The target was a DUF2187 domain-containing protein from Enterococcus.

Target sequence: MENITIGEKYVCQPVGASKPVIGVVEKLYVNTALIVVSSYEEEDQAQVEACNRRMIVSFNKICTQTNVA

Starting antibody Fv, numbered sequentially along each chain: VH: QLQLQESGPGLVKPSETLTLTCTVSGGSISSDEEKWVWIRQPPGKGLEWIGHINFNIYAYYNPSLKSRVTVSVDTSKNQFSLKLNSVAATDTALYYCARRSYLGTPNYTSIWGQGTLVTVSS VL: QSALTQPASVSGSPGQSITISCTGTSSDIGGYDAVSWYQQHPGKAPELMIYKVSNRPSGVSDRFSGSKSGNTASLTISGLQAEDEADYYCSSYDKDRGYVFGGGTKLTVL

Modelled complex:
Amino acid sequence: MENITIGEKYVCQPVGASKPVIGVVEKLYVNTALIVVSSYEEEDQAQVEACNRRMIVSFNKICTQTNVA
Amino acid sequence: QLQLQESGPGLVKPSETLTLTCTVSGGSISSDEEKWVWIRQPPGKGLEWIGHINFNIYAYYNPSLKSRVTVSVDTSKNQFSLKLNSVAATDTALYYCARRSYLGTPNYTSIWGQGTLVTVSS
Amino acid sequence: QSALTQPASVSGSPGQSITISCTGTSSDIGGYDAVSWYQQHPGKAPELMIYKVSNRPSGVSDRFSGSKSGNTASLTISGLQAEDEADYYCSSYDKDRGYVFGGGTKLTVL
Repeated sequence: MENITIGEKYVCQPVGASKPVIGVVEKLYVNTALIVVSSYEEEDQAQVEACNRRMIVSFNKICTQTNVA
Repeated sequence: QLQLQESGPGLVKPSETLTLTCTVSGGSISSDEEKWVWIRQPPGKGLEWIGHINFNIYAYYNPSLKSRVTVSVDTSKNQFSLKLNSVAATDTALYYCARRSYLGTPNYTSIWGQGTLVTVSS
Repeated sequence: QSALTQPASVSGSPGQSITISCTGTSSDIGGYDAVSWYQQHPGKAPELMIYKVSNRPSGVSDRFSGSKSGNTASLTISGLQAEDEADYYCSSYDKDRGYVFGGGTKLTVL
């Protein structure tokens, strides 16, 4: 599994969002991360704003890059 | 200083495919924090959203056009493109490309190109 | 026929305030806080004046304000000036139709 780094931005599909978002990882748990959503689609506005942009995302729903070079 | 410029044919025959390209200058399209958008305006009429692409991967389309439209990104050329299949006279319009911020962005912007007129005629 | 309804035209005198309405449904304006307003001068690309119902982008005069109530959004222009003469379009989001626009309102400054 790719390393997920606190303070970095990722394309994520967090719990409760209908479309992918960009979130900054604020905290790591065993299988999930707490993200602060910085970018989202209008469809998810109510959910993102109601939770003050803080959402939970499973590690397997975080898009990470693999650097092979 | 960011600028968007549409390019493509001004005249397309019915039933053919329209392809337009938007070239981004003064900034990088490889940034995945903005929406890359196509909008059109038929002569003397209002604006119609065609589609957009997020994160260079996720494309979303106006349902009325979805069966005929594709939006794509070419990061190596700093461009994104519109393909509209099987055009008809009703596809005659001024076509705009735009870069639009997501909600949540502190300095929300919507930057449009100057537009390019496409006429569908025999 | 546009998804959102705007008056075809409005007019006002310099220094006055005017309001342009944009009426939709509970599935668009009523369902999302995603109303945008665009100003379009003849021969020019639209310029964003208001987003997210009431927010102004950097560089847009505070004479422009937006609001909504139920299924109707409003753009208010105070201290009307000659250069405000333009076409104005509202837009919103609809879960089933995506981004939708009003038919446009021609503002004339008399």

All structures and binding effects described here were predicted by computer, not measured in a lab.

## Candidate 1: Two VH tyrosines and a serine

The first candidate put phenylalanine in place of VH Tyr58, leucine in place of VH Tyr102 and alanine in place of VH Ser110. Tyr58 had rested on the target's Pro20 and Tyr102 on its Ser39 and Tyr40, while Ser110 had no lasting contact.

These swaps yielded a binder predicted to be equivalent to the starting design, which was kept. Phe58 added target Val11, and Leu102 lay along target Tyr40, Glu41 and Glu42, but VH Leu103 slipped off Glu42 and Gln45. Gains and losses may have cancelled.

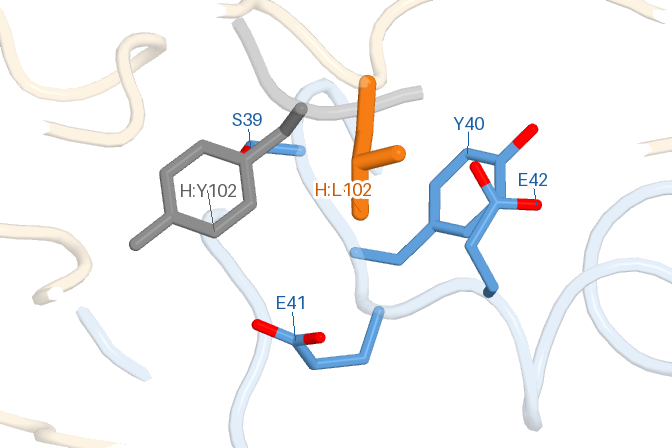
Leucine (orange) in place of VH Tyr102 (gray), with target Ser39, Tyr40, Glu41 and Glu42 (blue). Throughout, dashed lines are the polar contacts of just the one model drawn; a bond that most other predictions lack is treated as absent in the text.

## Candidate 2: Positive charges facing glutamates

Arginine went in place of VH His52, lysine in place of VH Asn54 and arginine in place of VL Tyr93. Both VH residues had hydrogen-bonded to target Glu41. Tyr93 had leaned on target Glu42 and Glu43, hydrogen-bonding to the latter.

Benchmarked against the starting design, this variant ranked far lower for predicted binding and was dropped. It could not be placed reliably on the target. Although the charges looked complementary, the long side chains may not have fitted where the old hydrogen bonds formed.

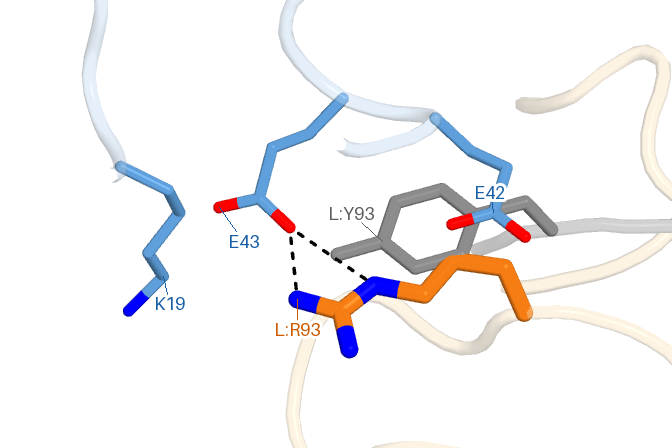
Arginine in place of VL Tyr93, with target Lys19, Glu42 and Glu43.

## Candidate 3: Larger side chains across the VH loops

This candidate had arginine in place of VH Glu33, tyrosine in place of VH Asn54 and arginine in place of VH Gly104. Glu33 had formed a salt bridge with target Lys9 and touched Ile22. Asn54 had bonded to target Glu41, and Gly104 had grazed target Ser38, Tyr40 and Arg53.

The resulting binder was expected to grip less firmly and was set aside. Its binding geometry was uncertain, though added bulk or repulsion from target Lys9 and Arg53 could have been responsible.

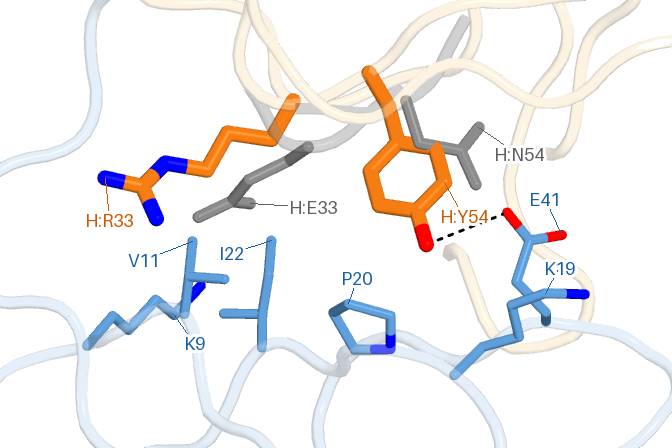
Arginine in place of VH Glu33 and tyrosine in place of VH Asn54, with target Lys9, Ile22 and Glu41.

## Candidate 4: Tyrosines on both chains

Histidine went in place of both VH Tyr60 and VL Tyr32, and threonine in place of VL Tyr99. Tyr60 had contacted target Lys19, Tyr32 had met target Glu42 and Glu43, and Tyr99 had hydrogen-bonded to target Glu41 and Glu42.

With these swaps, modelled binding was weaker, so the starting design stayed. His60 still reached Lys19, but His32 only skimmed the target, Thr99 lost steady contact, and VH His52 lost its bond to Glu41. The smaller side chains probably left the target's glutamates less well supported.

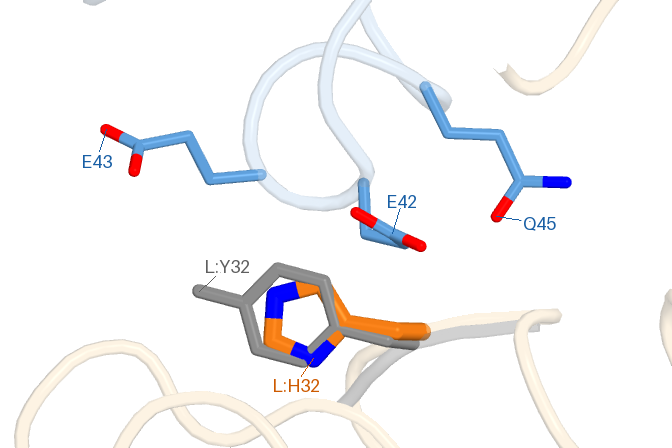
Histidine in place of VL Tyr32, with target Glu42, Glu43 and Gln45.

## Candidate 5: A charge and a hydroxyl

Next came lysine in place of VH Asp32, which had brushed target Val11 and Ile22, and phenylalanine in place of VH Tyr60, the neighbour of target Lys19.

Compared with the starting design, its computed binding was judged equivalent, and neither swap was kept. Lys32 found target Val68, and Phe60 stayed against Lys19, suggesting that this contact did not need the tyrosine hydroxyl.

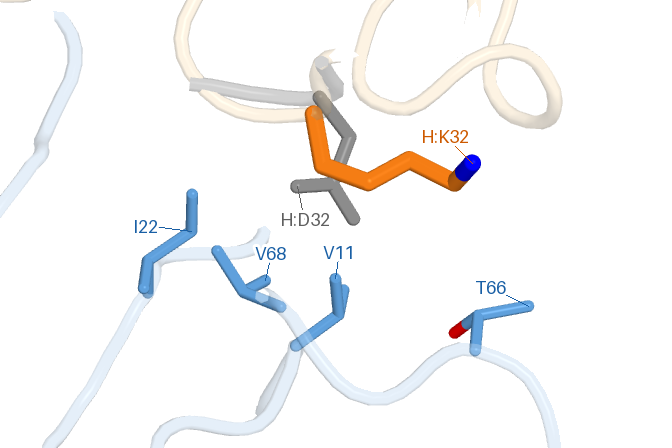
Lysine in place of VH Asp32, with target Val11, Ile22, Thr66 and Val68.

## Candidate 6: Charges in the third VH loop

Leucine went in place of VH Arg100, which had no stable target contact, and aspartate in place of VH Leu103. Leu103 had nestled against target Tyr40, Glu42 and Gln45, its backbone hydrogen-bonded to that of Tyr40.

The pair yielded a looser binder in the predictions, with no dependable bound structure, and was discarded. A carboxylate near Glu42 would plausibly be repelled, although removing Arg100 might also have disturbed the loop.

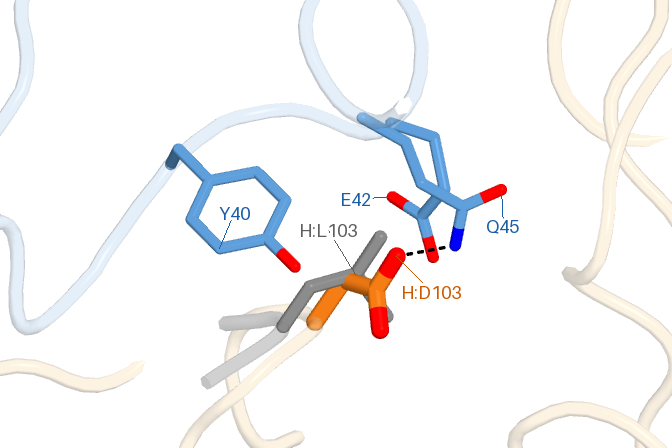
Aspartate in place of VH Leu103, with target Tyr40, Glu42 and Gln45.

## Candidate 7: One basic residue for another

The only swap was arginine in place of VL Lys95, which had made glancing contact with target Glu43.

This variant ranked about equally with the starting design for predicted binding and was not adopted. Arg95 found no steady partner, so preserving the charge at this peripheral site probably changed little.

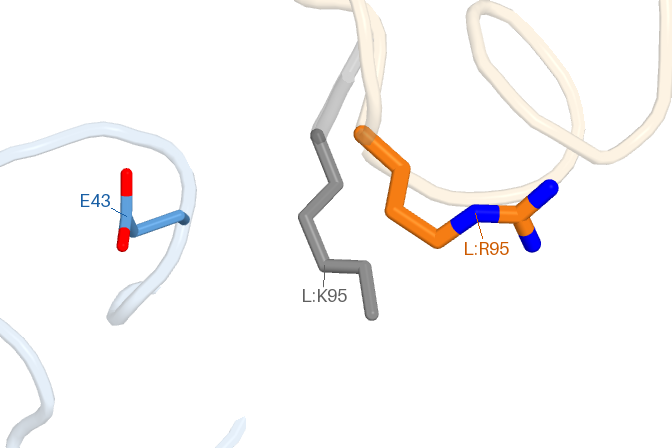
Arginine in place of VL Lys95, with target Glu43.

## Candidate 8: Aromatic rings and a serine

Tryptophan went in place of VH Phe55, serine in place of VH Thr105 and tyrosine in place of VL Lys52. Phe55 had covered target Val11, Pro20, Val21 and Ile22. Thr105 had grazed target Ser38 and Ser39, and Lys52 had formed a salt bridge with target Glu49.

This binder was predicted to grip about as firmly as the starting design, which remained the best design so far. Trp55 had no persistent contact, Ser105 brushed Ser38, and VH Asn54 lost its bond to target Glu41. New hydrogen bonds from Tyr52 to target Gln45 and Glu49 may have compensated, but the contacts did not fully explain the tie.

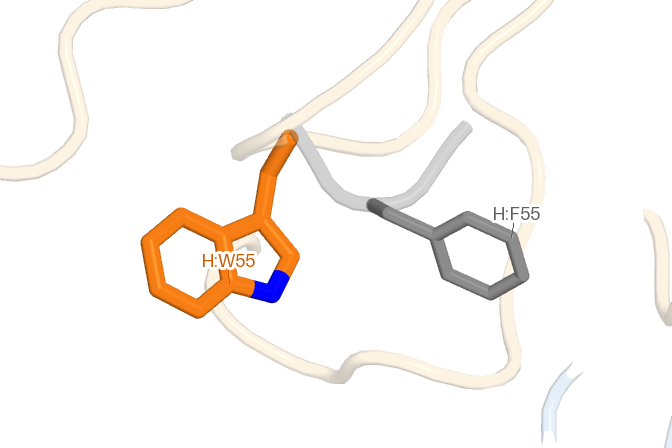
Tryptophan in place of VH Phe55, with the old binder overlaid on the new pose and no target residue near enough to draw.

## Candidate 9: Methionine at VH 102

Here methionine went in place of VH Tyr102, whose ring had lain against target Ser39 and Tyr40.

With this swap, predicted binding was stronger than for the starting design, making it the best design so far. Met102 kept both contacts and added target Glu41. A flexible, nonpolar chain may have followed this stretch more closely than a rigid ring.

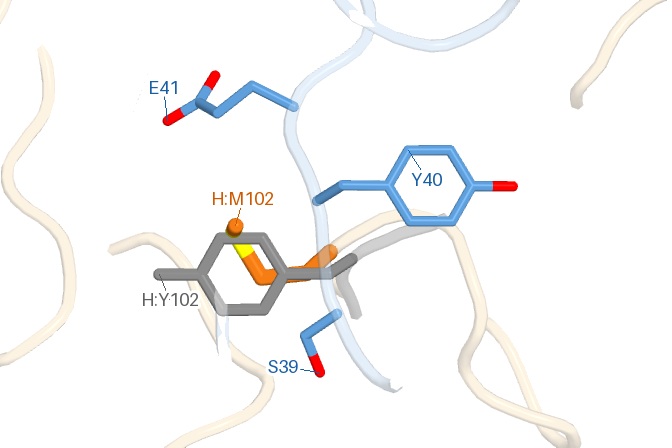
Methionine in place of VH Tyr102, with target Ser39, Tyr40 and Glu41.

## Candidate 10: The second VH loop

The Met102 design received methionine in place of VH Asn54 and aspartate in place of VH Tyr60. Asn54 had hydrogen-bonded to target Glu41, and Tyr60 had rested on target Lys19.

Against the best design so far, its computed binding was judged better, and both swaps were carried forward. Met54 settled against target Pro20 and Glu41, although VH Met102 lost its Glu41 contact. Asp60 formed a salt bridge with Lys19 despite lying near the like charge of target Glu43. The new packing, the ion pair or both could have supplied the gain.

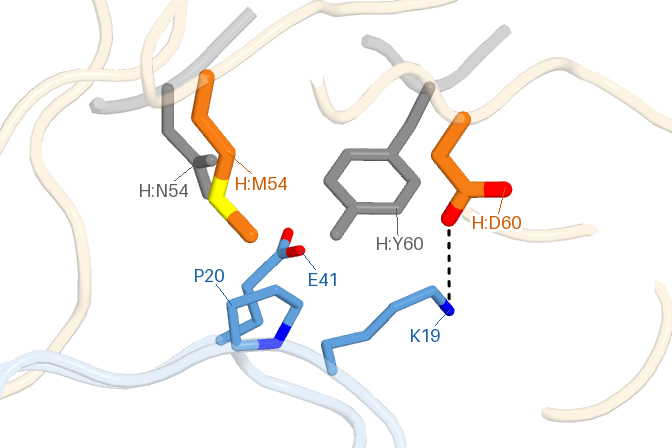
Aspartate in place of VH Tyr60 and methionine in place of VH Asn54, with target Lys19, Pro20 and Glu41.

## Candidate 11: Revisiting both methionines

Asparagine returned in place of VH Met54, and glycine went in place of VH Met102. The former methionine had touched target Pro20 and Glu41, the latter target Ser39 and Tyr40.

These swaps yielded a binder modelled as looser, so both methionines stayed. Asn54 scarcely reached Glu41, and Gly102 only skimmed Ser39 and Tyr40. Lost packing was the likely cause, though neither position could be singled out.

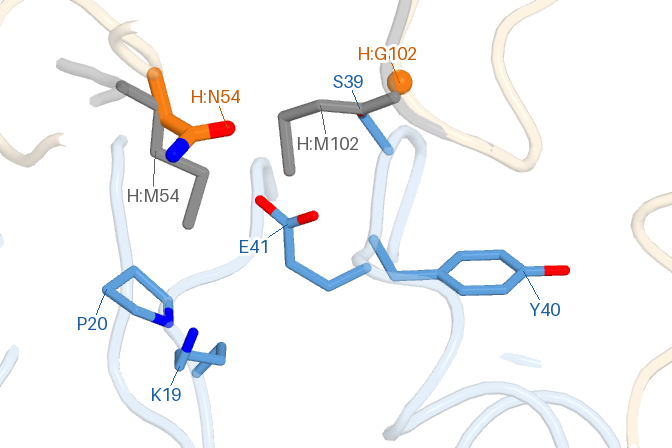
Glycine in place of VH Met102 and asparagine in place of VH Met54, with target Pro20, Ser39, Tyr40 and Glu41.

## Candidate 12: A branch and a positive charge

This candidate carried leucine in place of VH Met54 and lysine in place of VH Leu103. Met54 had spanned target Pro20 and Glu41, while Leu103 had sat against target Tyr40, Glu42 and Gln45.

Benchmarked against the best design so far, it ranked far lower for predicted binding and was dropped. Lys103 preserved the old contacts and even hydrogen-bonded to Gln45, but Leu54 hardly met the target and VL Lys52 lost its salt bridge to target Glu49. Leucine's shorter reach at 54, or the cost of partly burying a charge at 103, may have contributed.

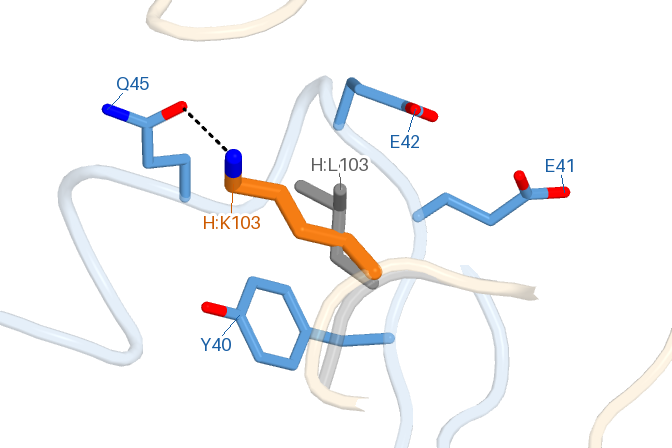
Lysine in place of VH Leu103, with target Tyr40, Glu41, Glu42 and Gln45.

## Candidate 13: VH 34, 102 and 109

Tyrosine went in place of VH Glu34, leucine in place of VH Met102 and serine in place of VH Thr109. Only Met102 had consistently touched the target, at Ser39 and Tyr40.

The resulting binder was expected to grip more firmly and became the best design so far. Leu102 contacted target Ser39, Tyr40 and Glu41, while Tyr34 and Ser109 made no steady contact. Elsewhere, VH Asp32 took over target Ile22 from VH Glu33, and VH Asn56 hydrogen-bonded to the backbone of target Asn67. Leu102 had also appeared in the first candidate's tie, so indirect effects, such as shifted loops or less negative charge near an acidic target, may have mattered.

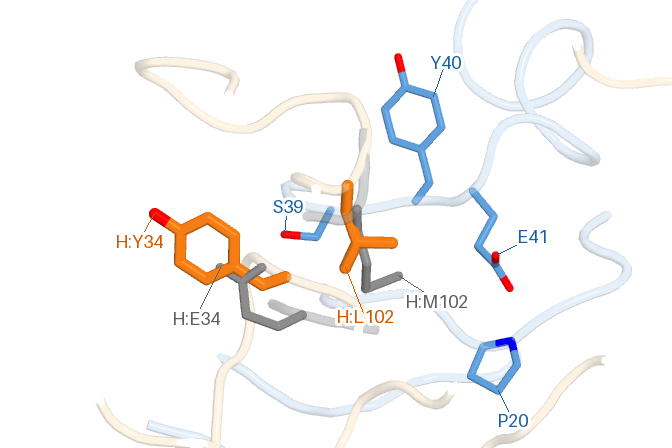
Leucine in place of VH Met102 and tyrosine in place of VH Glu34, with target Pro20, Ser39, Tyr40 and Glu41.

## Candidate 14: A ring and two aspartates

Leucine went in place of VH Tyr58, glutamine in place of VH Asp60 and serine in place of VL Asp33. Tyr58 had by now been covering target Val11 and Pro20, Asp60 had paired with target Lys19, and Asp33 had made a backbone hydrogen bond to target Gln45.

With these swaps, predicted binding was weaker than for the best design so far, and none was kept. Ser33 preserved the backbone bond, but Leu58 lost Val11 and Gln60 gave up the salt bridge. VH His52, Met54 and Asn56 also lost contacts, suggesting that the whole loop sat less snugly.

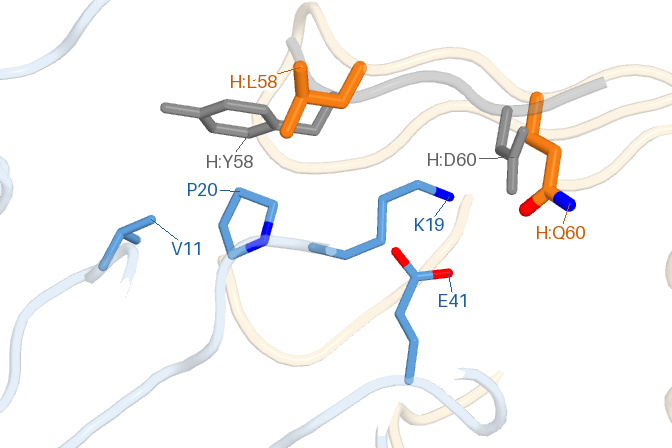
Leucine in place of VH Tyr58 and glutamine in place of VH Asp60, with target Val11, Lys19, Pro20 and Glu41.

## Candidate 15: Aspartate at VH 58

A single swap put aspartate in place of VH Tyr58, the ring lying on target Val11 and Pro20.

Against the best design so far, its computed binding was judged far worse, and tyrosine stayed. Asp58 lost both nonpolar contacts and sat near target Glu41, while VH His52 and Asn56 lost their hydrogen bonds to the target. Lost packing and charge repulsion probably acted together.

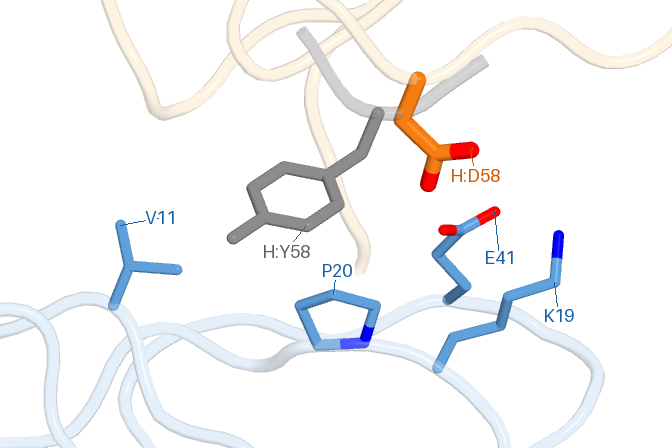
Aspartate in place of VH Tyr58, with target Val11, Lys19, Pro20 and Glu41.

## What this target wanted

Candidate 13 was the overall best, with a confidently modelled interface and far better predicted binding than the start. It carried Tyr34, Met54, Asp60, Leu102 and Ser109 in VH, with VL unchanged.

Final design: VH: QLQLQESGPGLVKPSETLTLTCTVSGGSISSDEYKWVWIRQPPGKGLEWIGHIMFNIYADYNPSLKSRVTVSVDTSKNQFSLKLNSVAATDTALYYCARRSLLGTPNYSSIWGQGTLVTVSS VL: QSALTQPASVSGSPGQSITISCTGTSSDIGGYDAVSWYQQHPGKAPELMIYKVSNRPSGVSDRFSGSKSGNTASLTISGLQAEDEADYYCSSYDKDRGYVFGGGTKLTVL

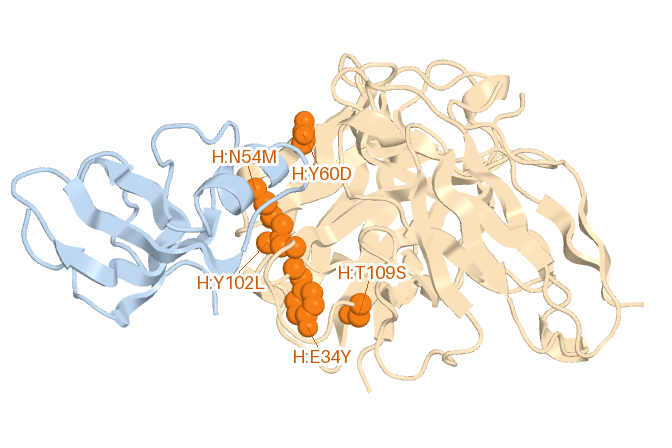
The whole final complex, with the target pale blue, the binder pale orange and side chains that differ from the start as orange spheres.

The predictions favored a binder that surrounded the target's acidic Glu41, Glu42 and Glu43 with well-placed partners: salt bridges from VH Lys35, a hydrogen bond from VH His52, and tyrosines at VL 32, 93 and 99. Alongside them, they favored methionine or leucine at VH 102 and leucine at VH 103, against target Tyr40 and its neighbours.

Around target Val11 and Pro20, the preference was for an aromatic ring at VH 58 and methionine at VH 54, together with aspartate at VH 60 facing target Lys19. VH Phe55 also covered this nonpolar patch, though one candidate replaced it without a net penalty.

The choices to avoid were aspartate at VH 58 and, on the less direct evidence of combined swaps, either charge at VH 103, long basic side chains crowded against the glutamates, and smaller residues at VH 102 or VL 32 and 99. Even on this acidic surface, the predictions favored close fit over simply adding positive charge.